Researcher: How does a binder grip a long, mostly helical surface where alanines and scattered larger hydrophobic residues mix with polar groups and glutamates? That is the problem posed by this chemotaxis protein from Xanthomonas vasicola pv. vasculorum.

The target sequence is: MDAAKASLLAINTEIKRLAQAAANGDFSQRGDAARFKHDSARMINNLNAMMDVSDRNLGKLSELLASLAEGDLTARLDGHYNGVFARMRDDANATATQLAGIVGRIQQAASSITGSASEIAAGNNDLSQRTEQQAANLEETAASMEELTSTVKQNA

The starting two-helix minibinder is: RRRRQRRRIRRLLRELLERLEEQEAVARRIARLAAEGARIVREFDSIVDNGTWTRPEVIRYRRRLRGTKARLLRSIAELRELDREIREITARI

Co-folded model of the target and the binder:
Amino acid sequence: MDAAKASLLAINTEIKRLAQAAANGDFSQRGDAARFKHDSARMINNLNAMMDVSDRNLGKLSELLASLAEGDLTARLDGHYNGVFARMRDDANATATQLAGIVGRIQQAASSITGSASEIAAGNNDLSQRTEQQAANLEETAASMEELTSTVKQNA
Amino acid sequence: RRRRQRRRIRRLLRELLERLEEQEAVARRIARLAAEGARIVREFDSIVDNGTWTRPEVIRYRRRLRGTKARLLRSIAELRELDREIREITARI
């Protein structure tokens, strides 16, 4: 096989390897541009740059999602992003903001329910306390009346 | 690591939902106990106003009211504990 065919096979194999890695979600793979010359080396360098950008940006997104999972709803992507990665940053940050808002509203609703129930119970407790005192006074009056009745019957 | 973090998120959210359901149930129980207390008070006031009360009736009304008040106070304490737990879960999220 002549040198031109061997070179074309080598570059084609390397491009296929990197493309397959990216398709499988593996952005850690790189080509060795030093193995190639001129346009072929430039192609490998361009693919490596693509892998670098994808790996870095997806890594930062993964870090944001990890922070959200640990309950840090203040985590944001605040770096410079281009194209689809900028939209991804904006959507991820908007999602984090919405989650923080939802959790805050849930906490406010729960506190409002507790406050309202406590107010209802306090009003009922006050009314019940006054009524219980009145009942205790009537019970004492009834006991005194029973004593008087018993005394009258004995003297009869 | 991503699977572990997803399981942690699911666990925290499930726990929050459970506490919110418990809070709702306790709040409804407080409303029922408050209504029961108010009814007991109205019935007692009626026999006092009409002059038809007897000593055993007064003793029974006093016992019922005290029991309702005790249950209400226990339910309020439960609600306050749930509120504290909800705040703790929310802070971790």

Modeller: It has to match both shape and chemistry. Every structure and outcome here is computed from a predicted interface, not measured.

Researcher: What happens with Q5L near the binder's N-terminus, plus R62L, L65R and D83S in its second helix?

Modeller: They are predicted to diminish binding, so the starting design remains the current lead. Originally, binder Arg62 forms a salt bridge with target Glu139, and binder Asp83 hydrogen-bonds to target Thr114. Leucine cannot form that bridge, but the variant has no reliable placement, leaving the cause uncertain.

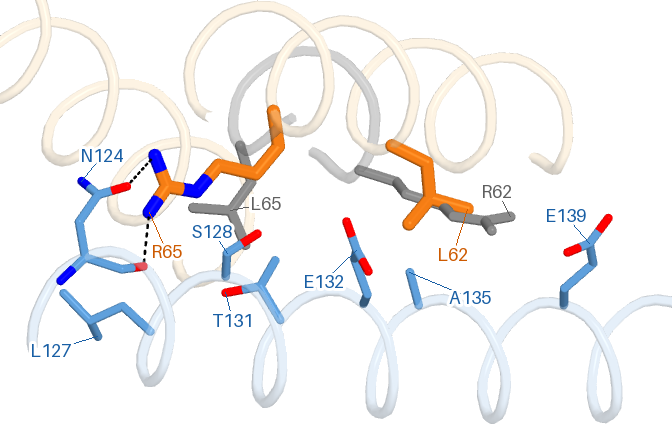
L65R and R62L near target Thr131 and Glu139, with old side chains gray, new ones orange and target residues blue. Each close-up shows one of several predicted models, with close polar atoms joined by dashes; the discussion ignores those that don't recur across predictions.

Researcher: And R3P in the N-terminal loop, I30V and G37M in the first helix, and I59R in the second?

Modeller: This variant is expected to be a stronger binder and becomes the current lead. Binder Met37 rests against target Asn124, which glycine hardly reached, plausibly filling space. The binder's Val30 and Arg59 keep their predecessors' partners, and Pro3 has no steady one.

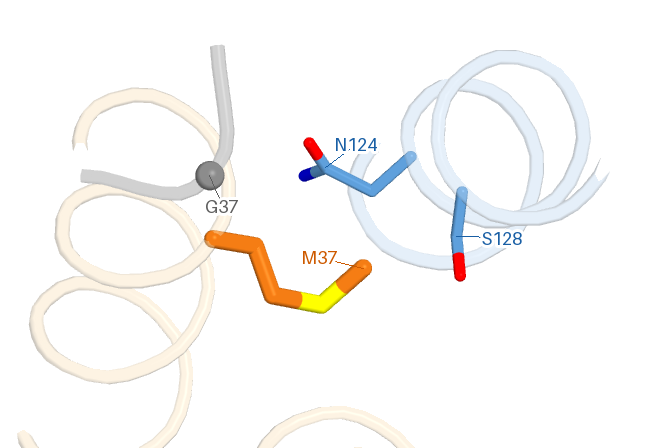
G37M beside target Asn124 and Ser128.

Researcher: What about R55F and L79F, both in the second helix?

Modeller: The pair is predicted to be severely damaging and is dropped. Phenylalanine cannot replace binder Arg55's salt bridge to target Glu146, and may crowd target Thr114, where binder Leu79 sits. Both are inferences, since the variant cannot be placed confidently.

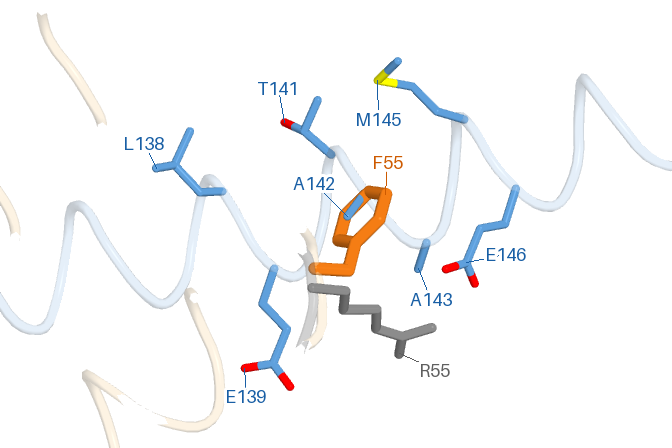
R55F laid onto the earlier design's pose, near target Ala142, Ala143 and Glu146.

Researcher: A27S alone, in the first helix?

Modeller: Predicted binding is essentially unchanged, and alanine stays. Either side chain only grazes target Ile113.

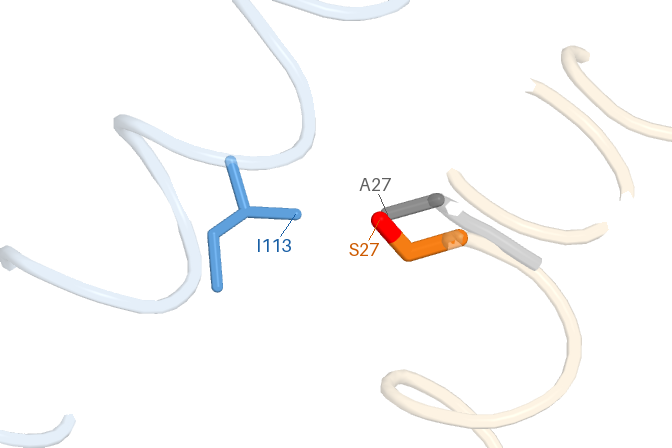
A27S beside target Ile113.

Researcher: How about A34Q in the first helix, with R55Y and R59Y?

Modeller: A weaker binder is expected, so none is kept. The tyrosines remove positive charges beside target Glu146 and Glu139, while glutamine adds bulk near target Ile120 and Asn124. Either might hurt, but no dependable pose emerges.

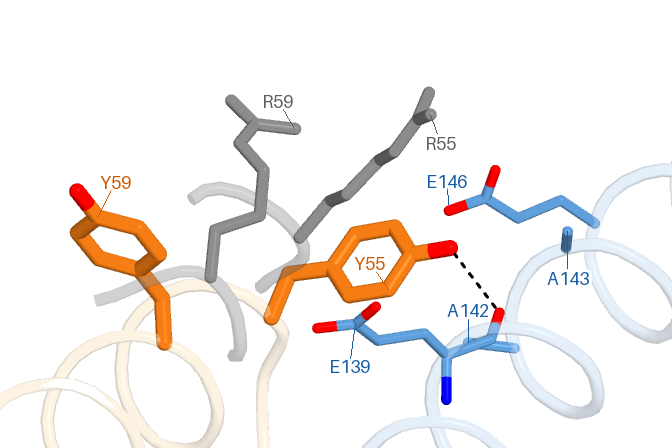
R55Y and R59Y near target Glu139 and Glu146.

Researcher: I9F in the first helix, together with D83Q?

Modeller: They are predicted to be tolerated, without displacing the current lead. Binder Phe9 reaches target Gly71 and Leu73, but binder positions 83 and 87 lose hydrogen bonds to target Ser111. Gains and losses may cancel.

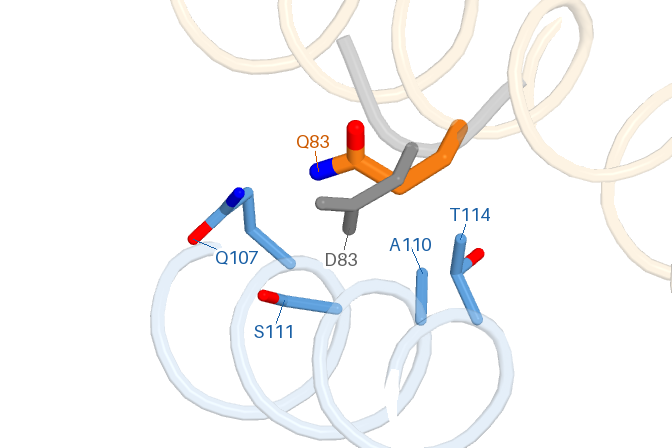
D83Q near target Ala110, Ser111 and Thr114.

Researcher: What do I9L and L65I do?

Modeller: They are predicted to boost binding and are carried forward. Binder Leu9 adds a backbone-to-backbone hydrogen bond with target Ala69, perhaps because moving the side chain's branch outward lets the main chains approach. Binder Ile65 meets target Ser128 and Thr131, as leucine did.

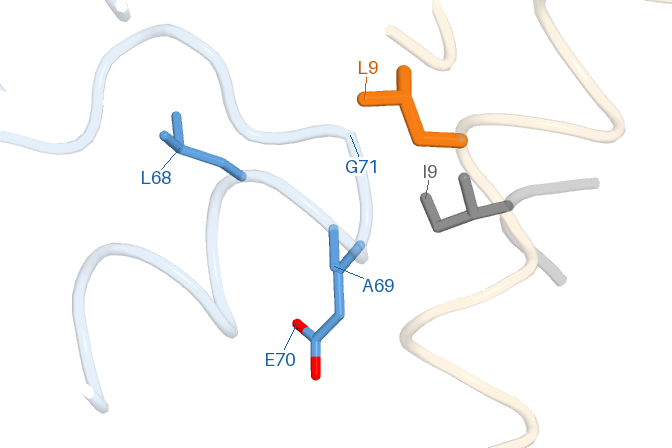
I9L beside target Leu68, Ala69, Glu70 and Gly71.

Researcher: And W53Q in the connecting loop, with L72F in the second helix?

Modeller: That combination is predicted to be damaging and is discarded. Binder Trp53 covers target Leu138 and Ala142, whereas glutamine scarcely reaches the leucine. Binder Phe72 adds contact with target Ile120 and Ala121, so lost hydrophobic cover seems the likelier cause.

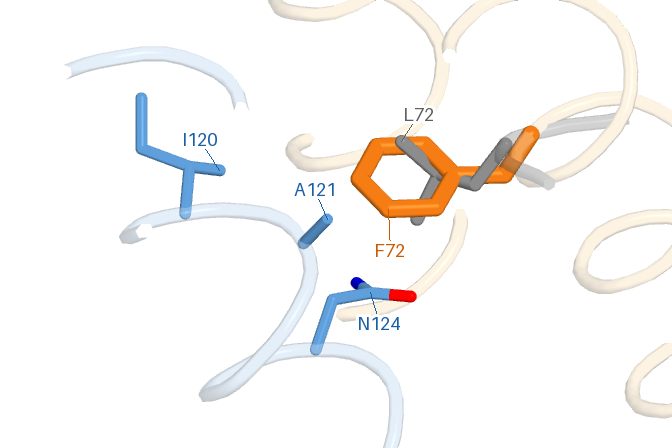
L72F near target Ile120, Ala121 and Asn124.

Researcher: V30A and D45N in the first helix, with I93V at the C-terminus?

Modeller: Little change in binding is predicted, and the current lead stands. Binder positions 30 and 45 have only marginal contact to lose, and Val93 preserves isoleucine's contacts with target Leu73 and Val103.

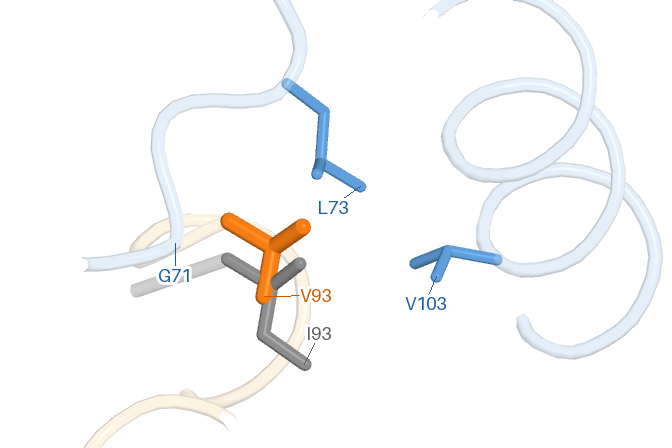
I93V near target Leu73 and Val103.

Researcher: What about L9R, with R87T in the second helix?

Modeller: This variant is expected to bind about equally well and is not adopted. Binder Arg9 trades the backbone bond with target Ala69 for a salt bridge to target Asp72, possibly an even exchange. Binder Thr87 hydrogen-bonds to target Gln107, which arginine only brushed.

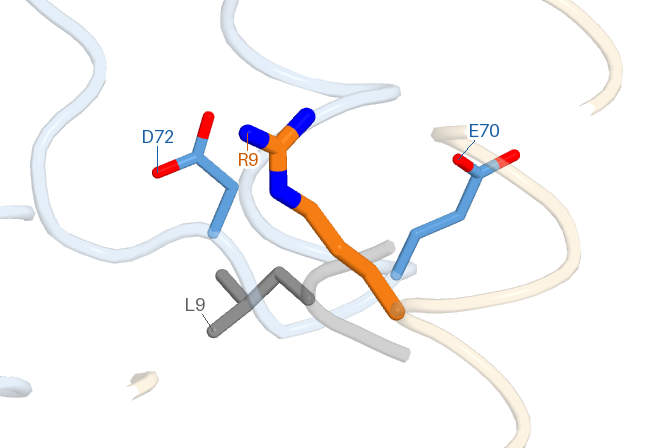
L9R near target Glu70 and Asp72, with the old binder laid onto the new pose.

Researcher: How do Q5D and D83E fare?

Modeller: Together they are predicted to be advantageous, giving a new current lead. Binder Glu83 stays against target Thr114 and gains a hydrogen bond to target Ser111, plausibly through longer reach. Target Glu70 gains a hydrogen bond from binder Asp5's backbone and a salt bridge with binder Arg4.

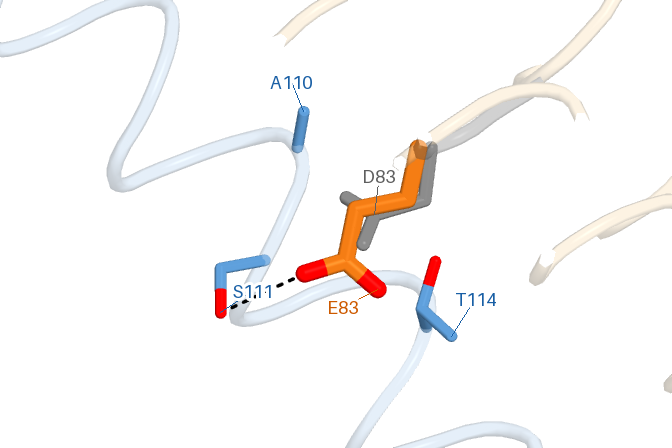
D83E beside target Ala110, Ser111 and Thr114.

Researcher: And I93M by itself?

Modeller: It is predicted to boost binding and is kept. Binder Met93 retains contact with target Leu73 and Val103 and adds a hydrogen bond between its backbone and that leucine's. Its flexible, unbranched side chain may let the terminus settle better than isoleucine or valine does.

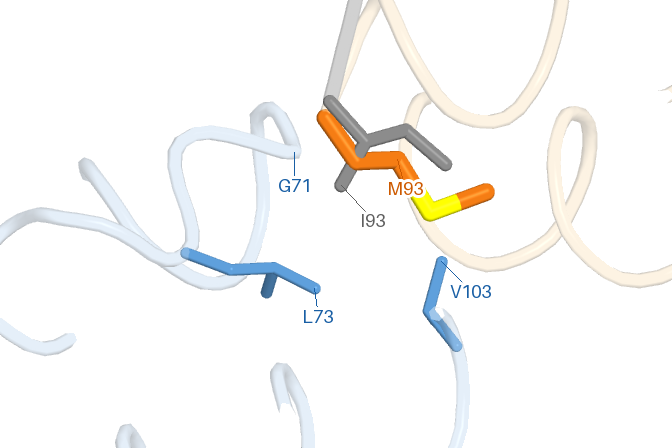
I93M near target Gly71, Leu73 and Val103.

Researcher: R6I in the N-terminal loop, with L79V and I86A in the second helix?

Modeller: These are predicted to be tolerated, but are not carried forward. Binder Val79 sits more firmly against target Thr114 and Ala117. Perhaps offsetting this, binder Ala86 loses target Ala110, and binder Arg4 and Asp5 release target Glu70.

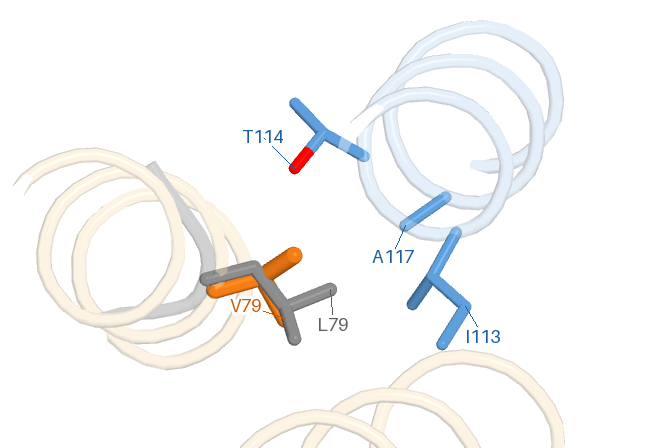
L79V near target Ile113, Thr114 and Ala117.

Researcher: What about R4H in that loop and F44Q in the first helix?

Modeller: Binding is predicted to diminish, so the current lead stays. Binder Phe44 spans target Thr131, Gln134, Ala135 and Leu138, while glutamine offers only a hydrogen bond to Gln134, probably poor compensation for the ring. Binder His4 also replaces the salt bridge to target Glu70 with a hydrogen bond.

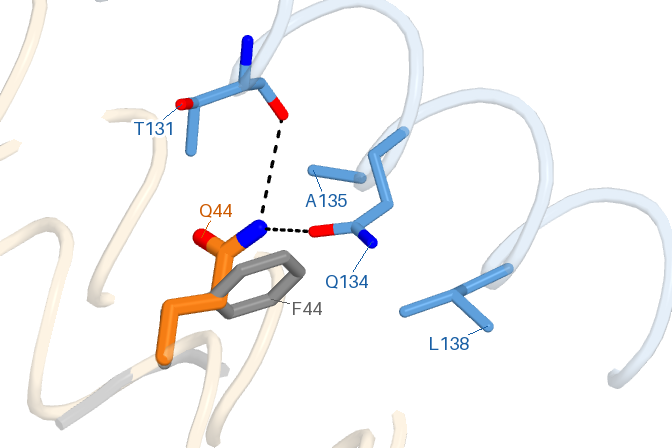
F44Q among target Thr131, Gln134, Ala135 and Leu138.

Researcher: R8K in the first helix, plus R62D?

Modeller: This is expected to be a weaker binder and is set aside. Binder Arg62 forms salt bridges with target Glu132 and Glu139; aspartate loses them and probably repels those acids. Binder Lys8 also lacks arginine's hydrogen bond to the backbone of target Glu70.

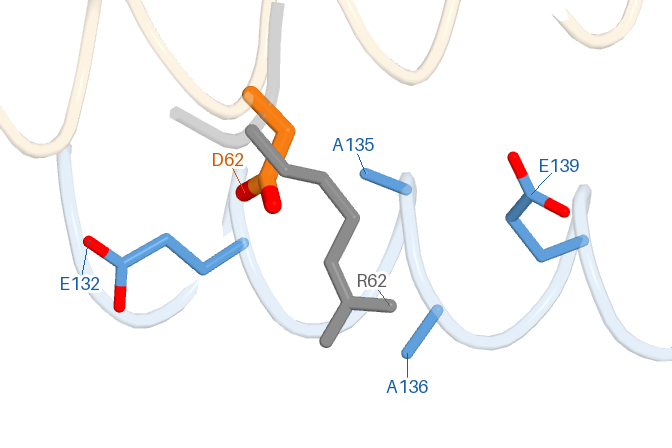
R62D near target Glu132, Ala135 and Glu139.

Researcher: And D5E, R8K, L9H and D45N?

Modeller: The set is predicted to be damaging and is rejected. Binder His9 loses leucine's backbone bond to target Ala69 and contact with target Leu73. Binder positions 4, 5 and 8 lose their polar links to target Glu70, suggesting this end loosens.

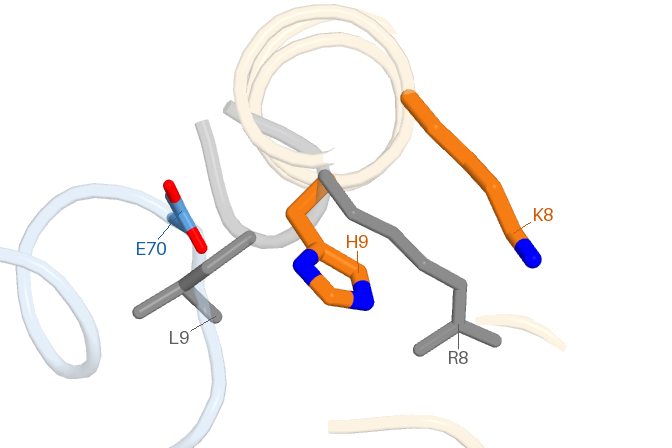
L9H and R8K near target Glu70, with the old binder laid onto the new pose.

Researcher: What about R4H and A34S, with T90A in the second helix?

Modeller: They are predicted to be advantageous and join the current lead. Binder Ser34 hydrogen-bonds to target Asn124, which alanine only skimmed. That may outweigh binder His4 trading a salt bridge for a hydrogen bond at target Glu70, and binder Ala90 losing threonine's hydrogen bond to target Gln107. R4H appears in both a gain and a loss, so its own effect is unresolved.

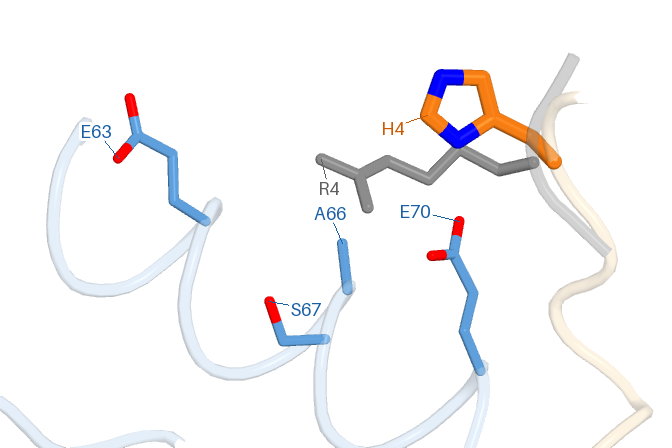
R4H near target Ala66 and Glu70.

Researcher: Which design is best overall?

Modeller: That last variant, expected to be a far stronger binder than the start. It carries R3P, R4H, Q5D, I9L, I30V, A34S, G37M, I59R, L65I, D83E, T90A and I93M, and its predicted interface is confident.

Its sequence is: RRPHDRRRLRRLLRELLERLEEQEAVARRVARLSAEMARIVREFDSIVDNGTWTRPEVRRYRRRIRGTKARLLRSIAELRELEREIREIAARM

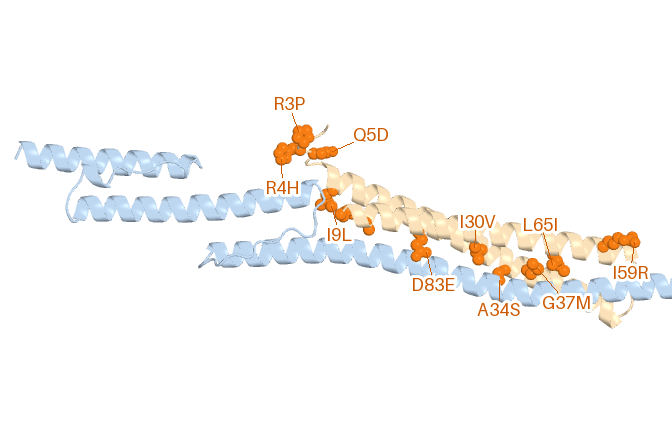
The final complex, with the target pale blue, the binder pale orange and side chains that differ from the start as orange spheres.

Researcher: So what does this target want from a binder?

Modeller: The predictions favor aromatic residues at binder positions 44 and 53, covering target Leu138, and arginines at 55, 59, 62 and 66, facing target Glu132, Glu139 and Glu146. Midway, they favor binder Ser34 and Met37 around target Asn124, and binder Glu83 beside target Ser111 and Thr114. At the other end, the binder's Leu9 and Met93 combine hydrophobic contact with backbone hydrogen bonds, while its Arg8 holds target Glu70.

They disfavor making those aromatics polar, putting neutral or acidic residues in place of Arg55 or Arg62, and loosening the binder's N-terminal contacts wholesale. Among the gains only I93M is isolated, so the other preferences are inferred from combined substitutions and modelled contacts.